The target is a six-bladed beta-propeller from Strongyloidea, possibly one domain of a larger protein: MDGNYLNSFGGHGQSNGKFNNPWGVAVDELGTIYVADKDNHRVQMFDKNGLFVGKFGSNGHGPGQLHNPLFIAVNNANHQVYVSDSSNHRICVYDVQGAFLFSFGTEGFHGGQFKFPRGVAVDPQGNILVADSGNNRIQVSTFSDVVTAYQVLR

Our starting binder is a 64-residue miniprotein: MRYLVISKSSLAVMKLSKNQLYEVLKGFPPWRAKFKDLTEEEKEELLEEFIEFLSKNNVYIKII

Folding the sequences together gives this model.
Amino acid sequence: MDGNYLNSFGGHGQSNGKFNNPWGVAVDELGTIYVADKDNHRVQMFDKNGLFVGKFGSNGHGPGQLHNPLFIAVNNANHQVYVSDSSNHRICVYDVQGAFLFSFGTEGFHGGQFKFPRGVAVDPQGNILVADSGNNRIQVSTFSDVVTAYQVLR
Amino acid sequence: MRYLVISKSSLAVMKLSKNQLYEVLKGFPPWRAKFKDLTEEEKEELLEEFIEFLSKNNVYIKII
Repeated sequence: MDGNYLNSFGGHGQSNGKFNNPWGVAVDELGTIYVADKDNHRVQMFDKNGLFVGKFGSNGHGPGQLHNPLFIAVNNANHQVYVSDSSNHRICVYDVQGAFLFSFGTEGFHGGQFKFPRGVAVDPQGNILVADSGNNRIQVSTFSDVVTAYQVLR
Repeated sequence: MRYLVISKSSLAVMKLSKNQLYEVLKGFPPWRAKFKDLTEEEKEELLEEFIEFLSKNNVYIKII
């Protein structure tokens, strides 16, 4: 299932179930579908039958806000949803109910920094592979690295 | 088919699916542009190129 199918699903718009230039799609173990609704600066959630069941994110750079989200990965072991908040140069993490948990990354070229991060993959241990696209490189972060970075920024 | 992803920089070992690797690959515009409308054989050839790219970033792939 790709973004073109989901556009046929809902068509163009800002209301629930409508999209504006959607990008990444992820499906969790329960069949919940997550769509990065890029130009509406949000993620929408649908059940396995395609019924709208929720959304999260709004335009901004604060906690839980998003700007041009592109890709999504779901960790079924800990029920966390990772979103590449590409234009804010960070990864935002939510639970499967859409509640914001934390984010990591800042703009830059050092380790733990990103420029326009895009594709993401996560394993059950919470290790994350990130396409750090603006730096033309891959970064792999362990769960320990992410937790340590979050604590330092507090 | 599963892929063992090994990062020497972070000392992490990840077990990822082929589709997860395709999603990361599509995160780079030149690779994303190449990925559209490919046969499965062509996608696997593109993945081999991406695996070589990953090795230049100290991320090594073993197929299991």

The site lies along the target's strands from roughly Arg118 to Val140, where Ala121, Leu129, Ala131 and Ile138 offer a nonpolar surface. Every structure and outcome here is a computer prediction, with no laboratory measurement behind it. All substitutions are in the binder, and each mutant is compared with the reference, our best design so far.

We begin with p.Lys15Glu and p.Leu54Trp together. Lys15 grazes the target's Asp123, and Leu54, in the third helix, rests on its Ile138. The mutant is predicted to hold on more loosely than the reference, and it has no reliable placement. Charge repulsion or tryptophan's bulk could be responsible; we cannot separate them.

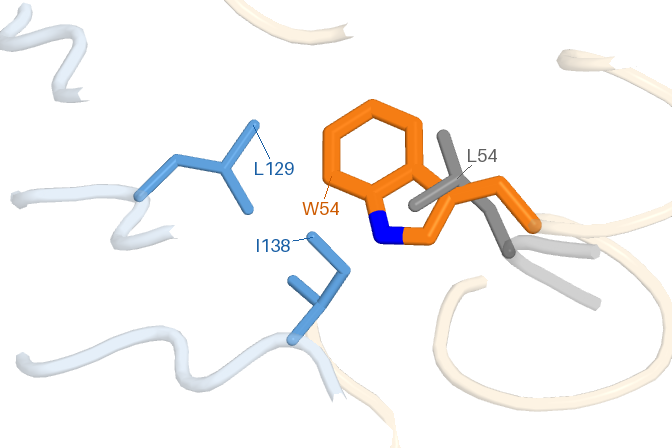
Here is p.Leu54Trp near the target's Leu129 and Ile138, with the old side chain gray, the new one orange and target residues blue. Only one of the repeated predictions is pictured each time, with dashes for its possible hydrogen bonds; only those that persist from model to model count as bonds in the text.

Now take p.Met14Lys. Met14, on the second strand, lies against the target's Val122, Asp123 and Asn127 through Leu129. This is expected to leave the binder binding less tightly. No convincing pose emerges, perhaps because a charged tip is costly to bury on a partly greasy patch.

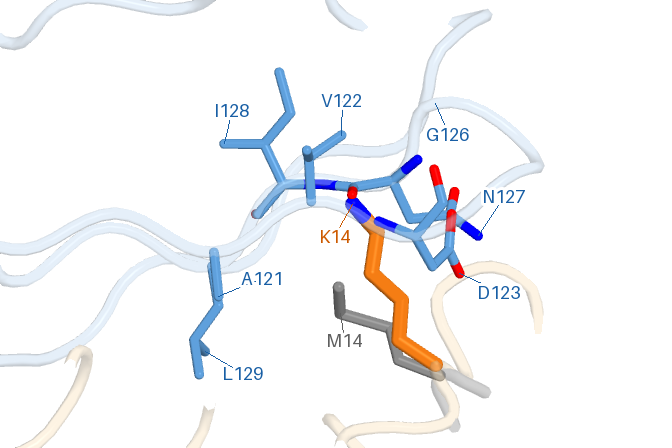
We see p.Met14Lys with the target's Val122, Asp123 and Leu129.

Next come p.Pro29Leu and p.Phe53Tyr. Pro29, in a loop, brushes the target's Arg118, while Phe53 skims its Asn136 through Ile138. In prediction, the mutant performs about on par with the reference, so we keep neither substitution. Neither new side chain makes steady contact. The binder shifts: Leu16 gains the target's Asp123, while Ser7 and Ser10 lose its Val140 and Met14 its Val122. These changes may roughly cancel.

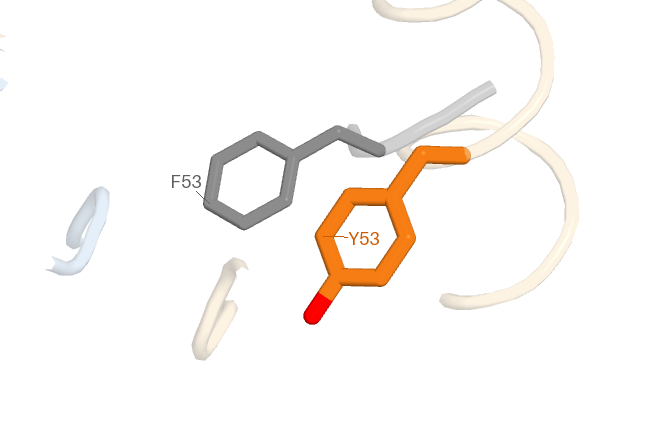
This is p.Phe53Tyr, with no target residue near enough to draw.

With p.Phe50Ser, we alter a third-helix residue that only just reaches the target's Ile138. Checked in silico, it looks like a downgrade, with no dependable pose. Such a light contact explains little, so I suspect the ring also supports the binder's own core.

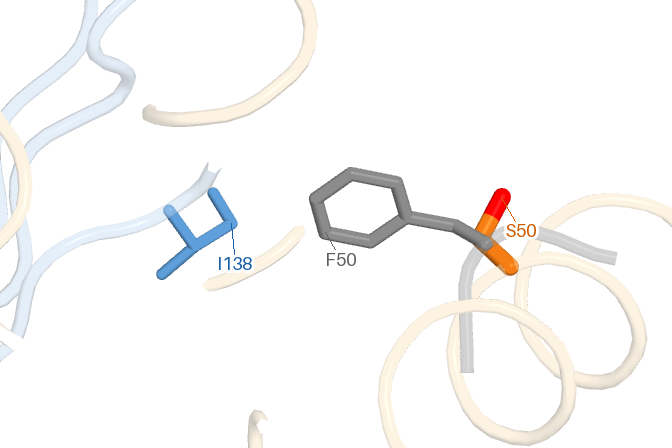
The view shows p.Phe50Ser and the target's Ile138.

On the first strand, Ser7 sits against the target's Val140. After p.Ser7Tyr, the modelled grip is looser than the reference's. The binder's position becomes uncertain, plausibly because a large ring cannot fit where serine does.

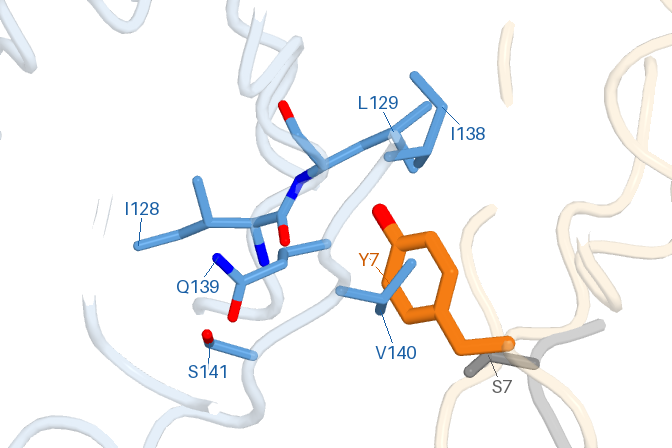
Here p.Ser7Tyr appears with the target's Ile138, Gln139 and Val140.

Nearby, p.Ser10Thr changes a loop residue that hydrogen-bonds to the backbone of the target's Val140. The predicted result is weaker binding, and no trustworthy pose is found. Threonine keeps the hydroxyl, so its extra methyl may be awkward for this loop.

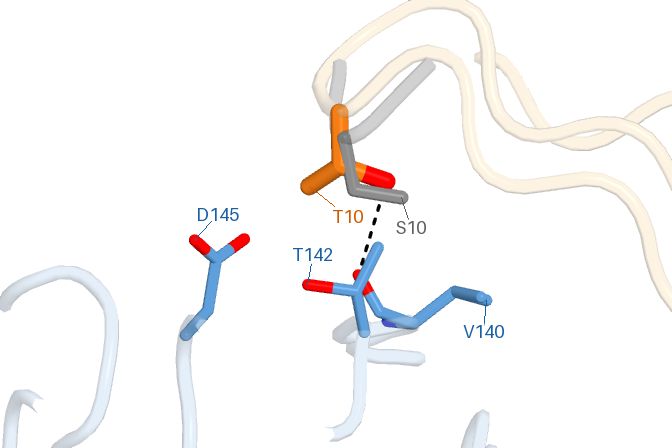
We see p.Ser10Thr beside the target's Val140, Thr142 and Asp145.

In the first helix, Glu23 lightly touches the target's Phe71 and Gly119. The p.Glu23Ile mutant performs worse than the reference in the calculation and has no settled placement. A branched, nonpolar side chain may suit this edge poorly, though the contacts do not establish that.

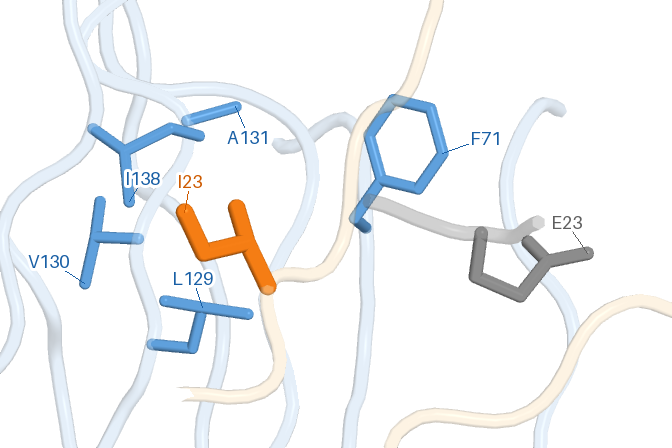
This shows p.Glu23Ile with the target's Phe71 and Ala131.

We return to Met14, spread over the target's Val122, Asp123 and Asn127 through Leu129, with p.Met14Phe. On the computer, this looks like a step down, without a credible pose. Since both lysine and phenylalanine fare worse, the patch seems to prefer a chain that is both uncharged and flexible.

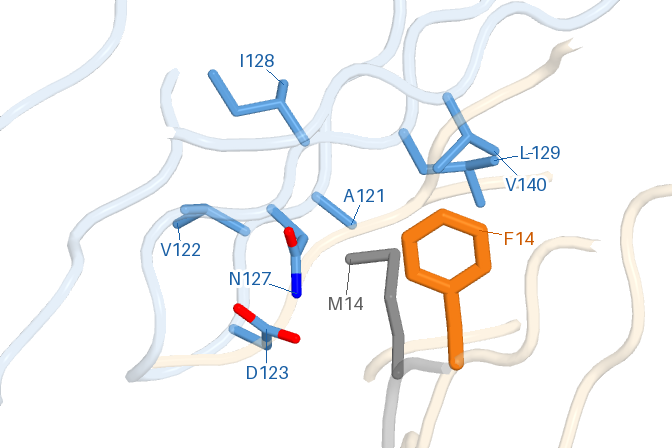
Here is p.Met14Phe among the target's Val122, Asn127 and Leu129.

Consider p.Leu21Ala, at a first-helix residue in marginal contact with the target's Leu129. We expect this mutant to hold on more loosely than the reference. Its pose is unresolved; trimming the leucine may leave a gap that unsettles the helix.

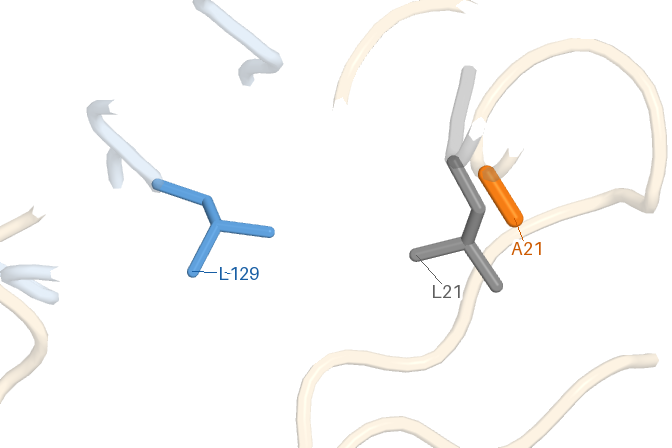
The view shows p.Leu21Ala and the target's Leu129.

Then comes p.Leu16Pro, where the second strand leans on the target's Ala121. It leaves the computed binding less tight, and no clear pose appears. Proline has less reach and no backbone NH, so it could spoil both the contact and the strand.

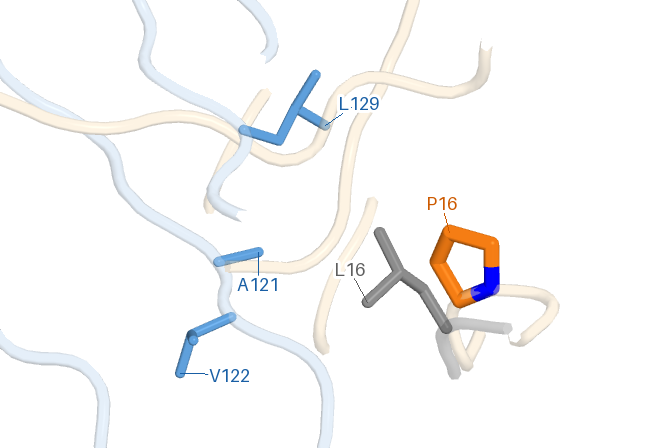
We see p.Leu16Pro near the target's Ala121, Val122 and Leu129.

On that same strand, Ala12 grazes the target's Asn127, Val140 and Thr142. With p.Ala12Ser, computed performance falls below the reference. The binder cannot be placed reliably, and these faint contacts do not explain why one hydroxyl should matter.

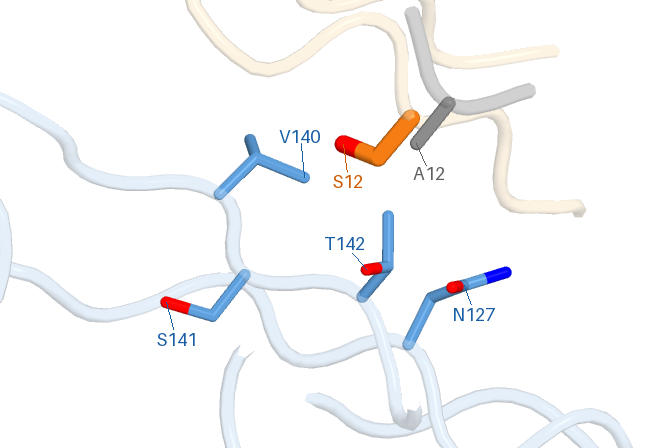
This is p.Ala12Ser with the target's Asn127, Val140 and Thr142.

Now we pair p.Ser10Thr with p.Phe53Tyr, altering the residues that bond to the target's Val140 and skim its Asn136 through Ile138. In silico, the pair looks like a downgrade, with no firm pose. Threonine already fared worse alone, and tyrosine apparently does not rescue it.

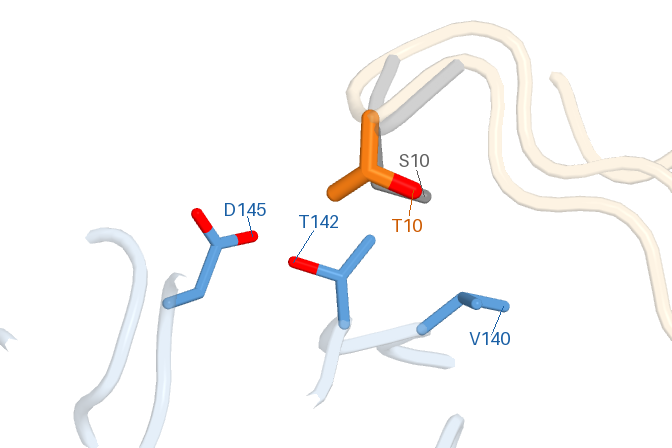
Here p.Ser10Thr is drawn with the target's Val140, Thr142 and Asp145.

Another pair is p.Ala12Asp with p.Gly27Ala. Ala12 brushes the target's Asn127, Val140 and Thr142, while Gly27's backbone hydrogen-bonds to its Ser133. The predicted hold is looser than the reference's, and the placement is uncertain. Position 12 may dislike polar groups, as serine hinted, or a methyl at 27 may crowd the helix end; either could suffice.

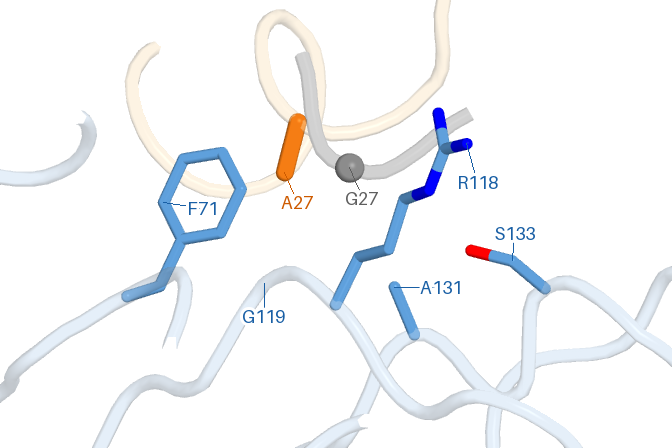
We see p.Gly27Ala near the target's Ala131 and Ser133.

With p.Pro29Asp, we revisit the loop residue that brushes the target's Arg118. This is predicted to leave the binder binding more tightly, and the mutant becomes the reference. Asp29 still only grazes Arg118. The binder shifts, with Leu16 gaining the target's Asp123, Ser7 and Ser10 losing its Val140, and Met14 losing its Val122. The mutant containing Leu29 made the same exchanges without benefit, so attraction between aspartate and arginine is a plausible explanation, although no salt bridge appears.

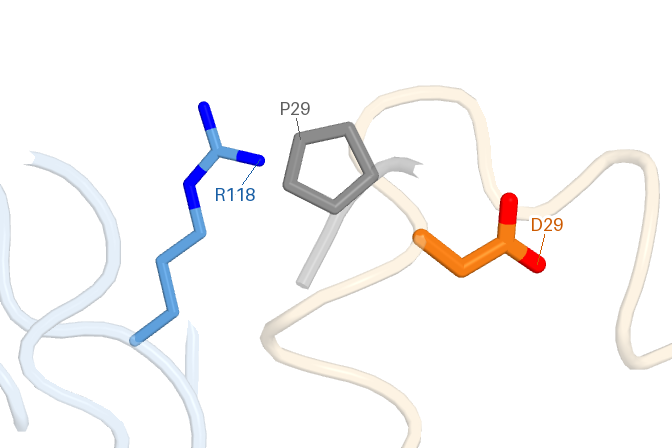
This shows p.Pro29Asp and the target's Arg118.

On that background comes p.Val5Thr, at a first-strand residue just within reach of the target's Val140. The mutant performs better in prediction and takes over as the reference. The pose moves again, and Thr5 forms a backbone-to-backbone hydrogen bond with the target's Ile138. The binder's Tyr3 backbone bonds to the target's Asn136, Leu4 rests on that same residue, and Ile6 meets the target's Ile138. Threonine keeps valine's strand-friendly branching while adding polarity, which may favor an arrangement where the strands pair.

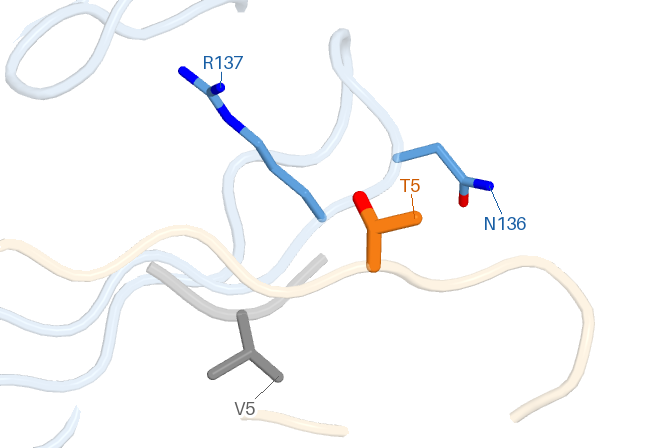
Here is p.Val5Thr near the target's Asn136 and Arg137.

In this pose, Leu54 only skims the target's Leu129, and we try p.Leu54Phe. Checked in silico, it looks like a large downgrade. Phe54 does press on the target's Leu129, Ile138 and Val140, and Phe53 reaches its Tyr150, but the binder shifts and loses the new contacts of Tyr3, Leu4 and Thr5. The ring seems to gain packing at the expense of strand pairing. Tryptophan's bulk may have been a problem here too.

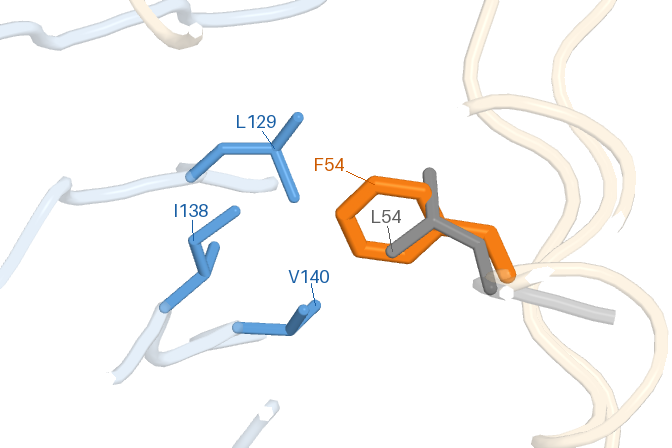
We see p.Leu54Phe with the target's Leu129, Ile138 and Val140.

Next is p.Phe28Asn, replacing a loop residue that covers the target's Ala131, Ser133 and Ile138. The mutant is predicted to hold on far more loosely than the reference. No reliable pose remains, suggesting that a small polar amide cannot replace the ring as an anchor on this surface.

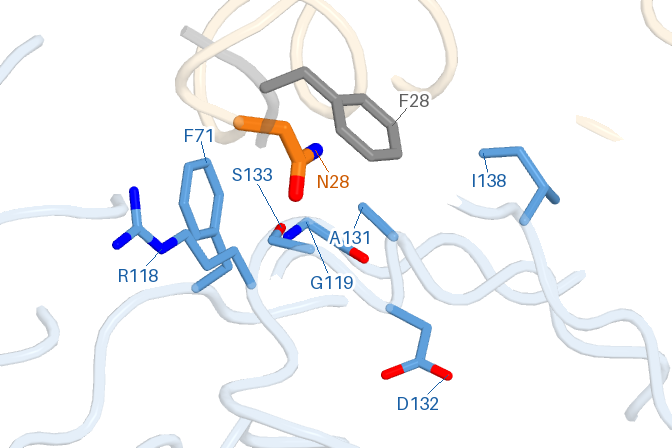
This is p.Phe28Asn among the target's Ala131, Ser133 and Ile138.

In the first helix, we combine p.Glu23Asn and p.Val24Ile. Glu23 grazes the target's Phe71 and Gly119, while Val24 sits on its Val120, Ala121 and Leu129. The pair is expected to tighten binding, and both substitutions enter the reference. Asn23 settles against the target's Phe71, and Ile24 keeps valine's partners while adding Gly119, Val130, Ala131 and Ile138. The binder's Gln20 gains the target's Ala121, but Ile6 loses the target's Val140 and Ser9 a hydrogen bond to the target's Asp145. The binder's Arg32 moves from the target's Trp23 to its Arg118, bringing like charges together. Fuller nonpolar packing may outweigh those costs, though neither substitution can be credited alone.

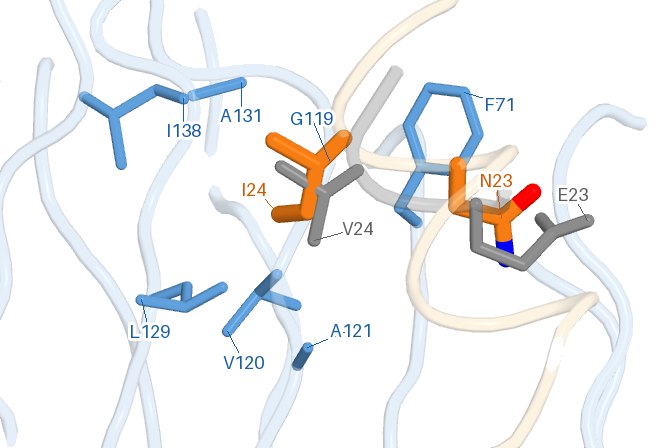
Here p.Glu23Asn and p.Val24Ile appear with the target's Phe71, Ala121, Leu129 and Ile138.

That mutant is our best overall, carrying p.Val5Thr, p.Glu23Asn, p.Val24Ile and p.Pro29Asp. Its interface is modelled with confidence, and it is predicted to bind far better than the starting design.

Its sequence is: MRYLTISKSSLAVMKLSKNQLYNILKGFDPWRAKFKDLTEEEKEELLEEFIEFLSKNNVYIKII

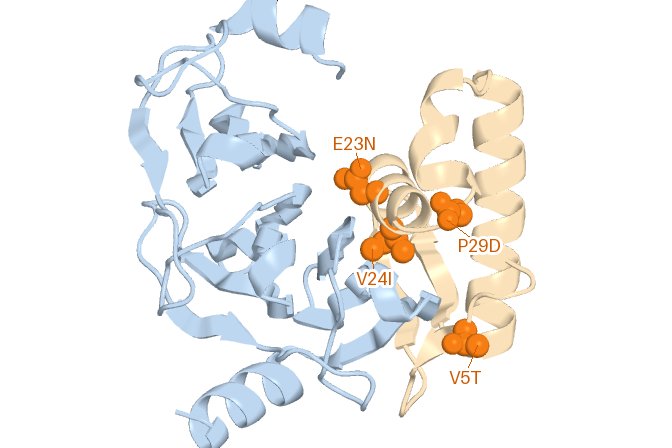
The whole final complex shows the target in pale blue, the binder in pale orange and the substituted side chains as orange spheres.

So what does this target want? The predictions favor a binder strand whose backbone pairs with the target's Asn136, Ile138 and Val140, through Tyr3, Thr5 and a small Ser7. Beside it, they favor nonpolar cover: flexible Met14 and Leu16 around the target's Leu129, Ile24 across its Ala121, Ala131 and Ile138, and aromatic Phe28 over its Ala131 and Ile138. At the edges, they favor the binder's Gln20 bonding to the target's Val122 backbone, Gly27 bonding to its Ser133, Asn23 by its Phe71, and an acidic residue 29 near its Arg118.

They argue against bulky rings at binder positions 7, 14 and 54, lysine at 14, proline at 16, and shrinking Leu21, Phe28 or Phe50. Even modest changes at Ser10 and Ala12 were disfavored in the starting pose. Above all, extra packing appears to be a poor bargain when it costs the binder its backbone pairing with the target.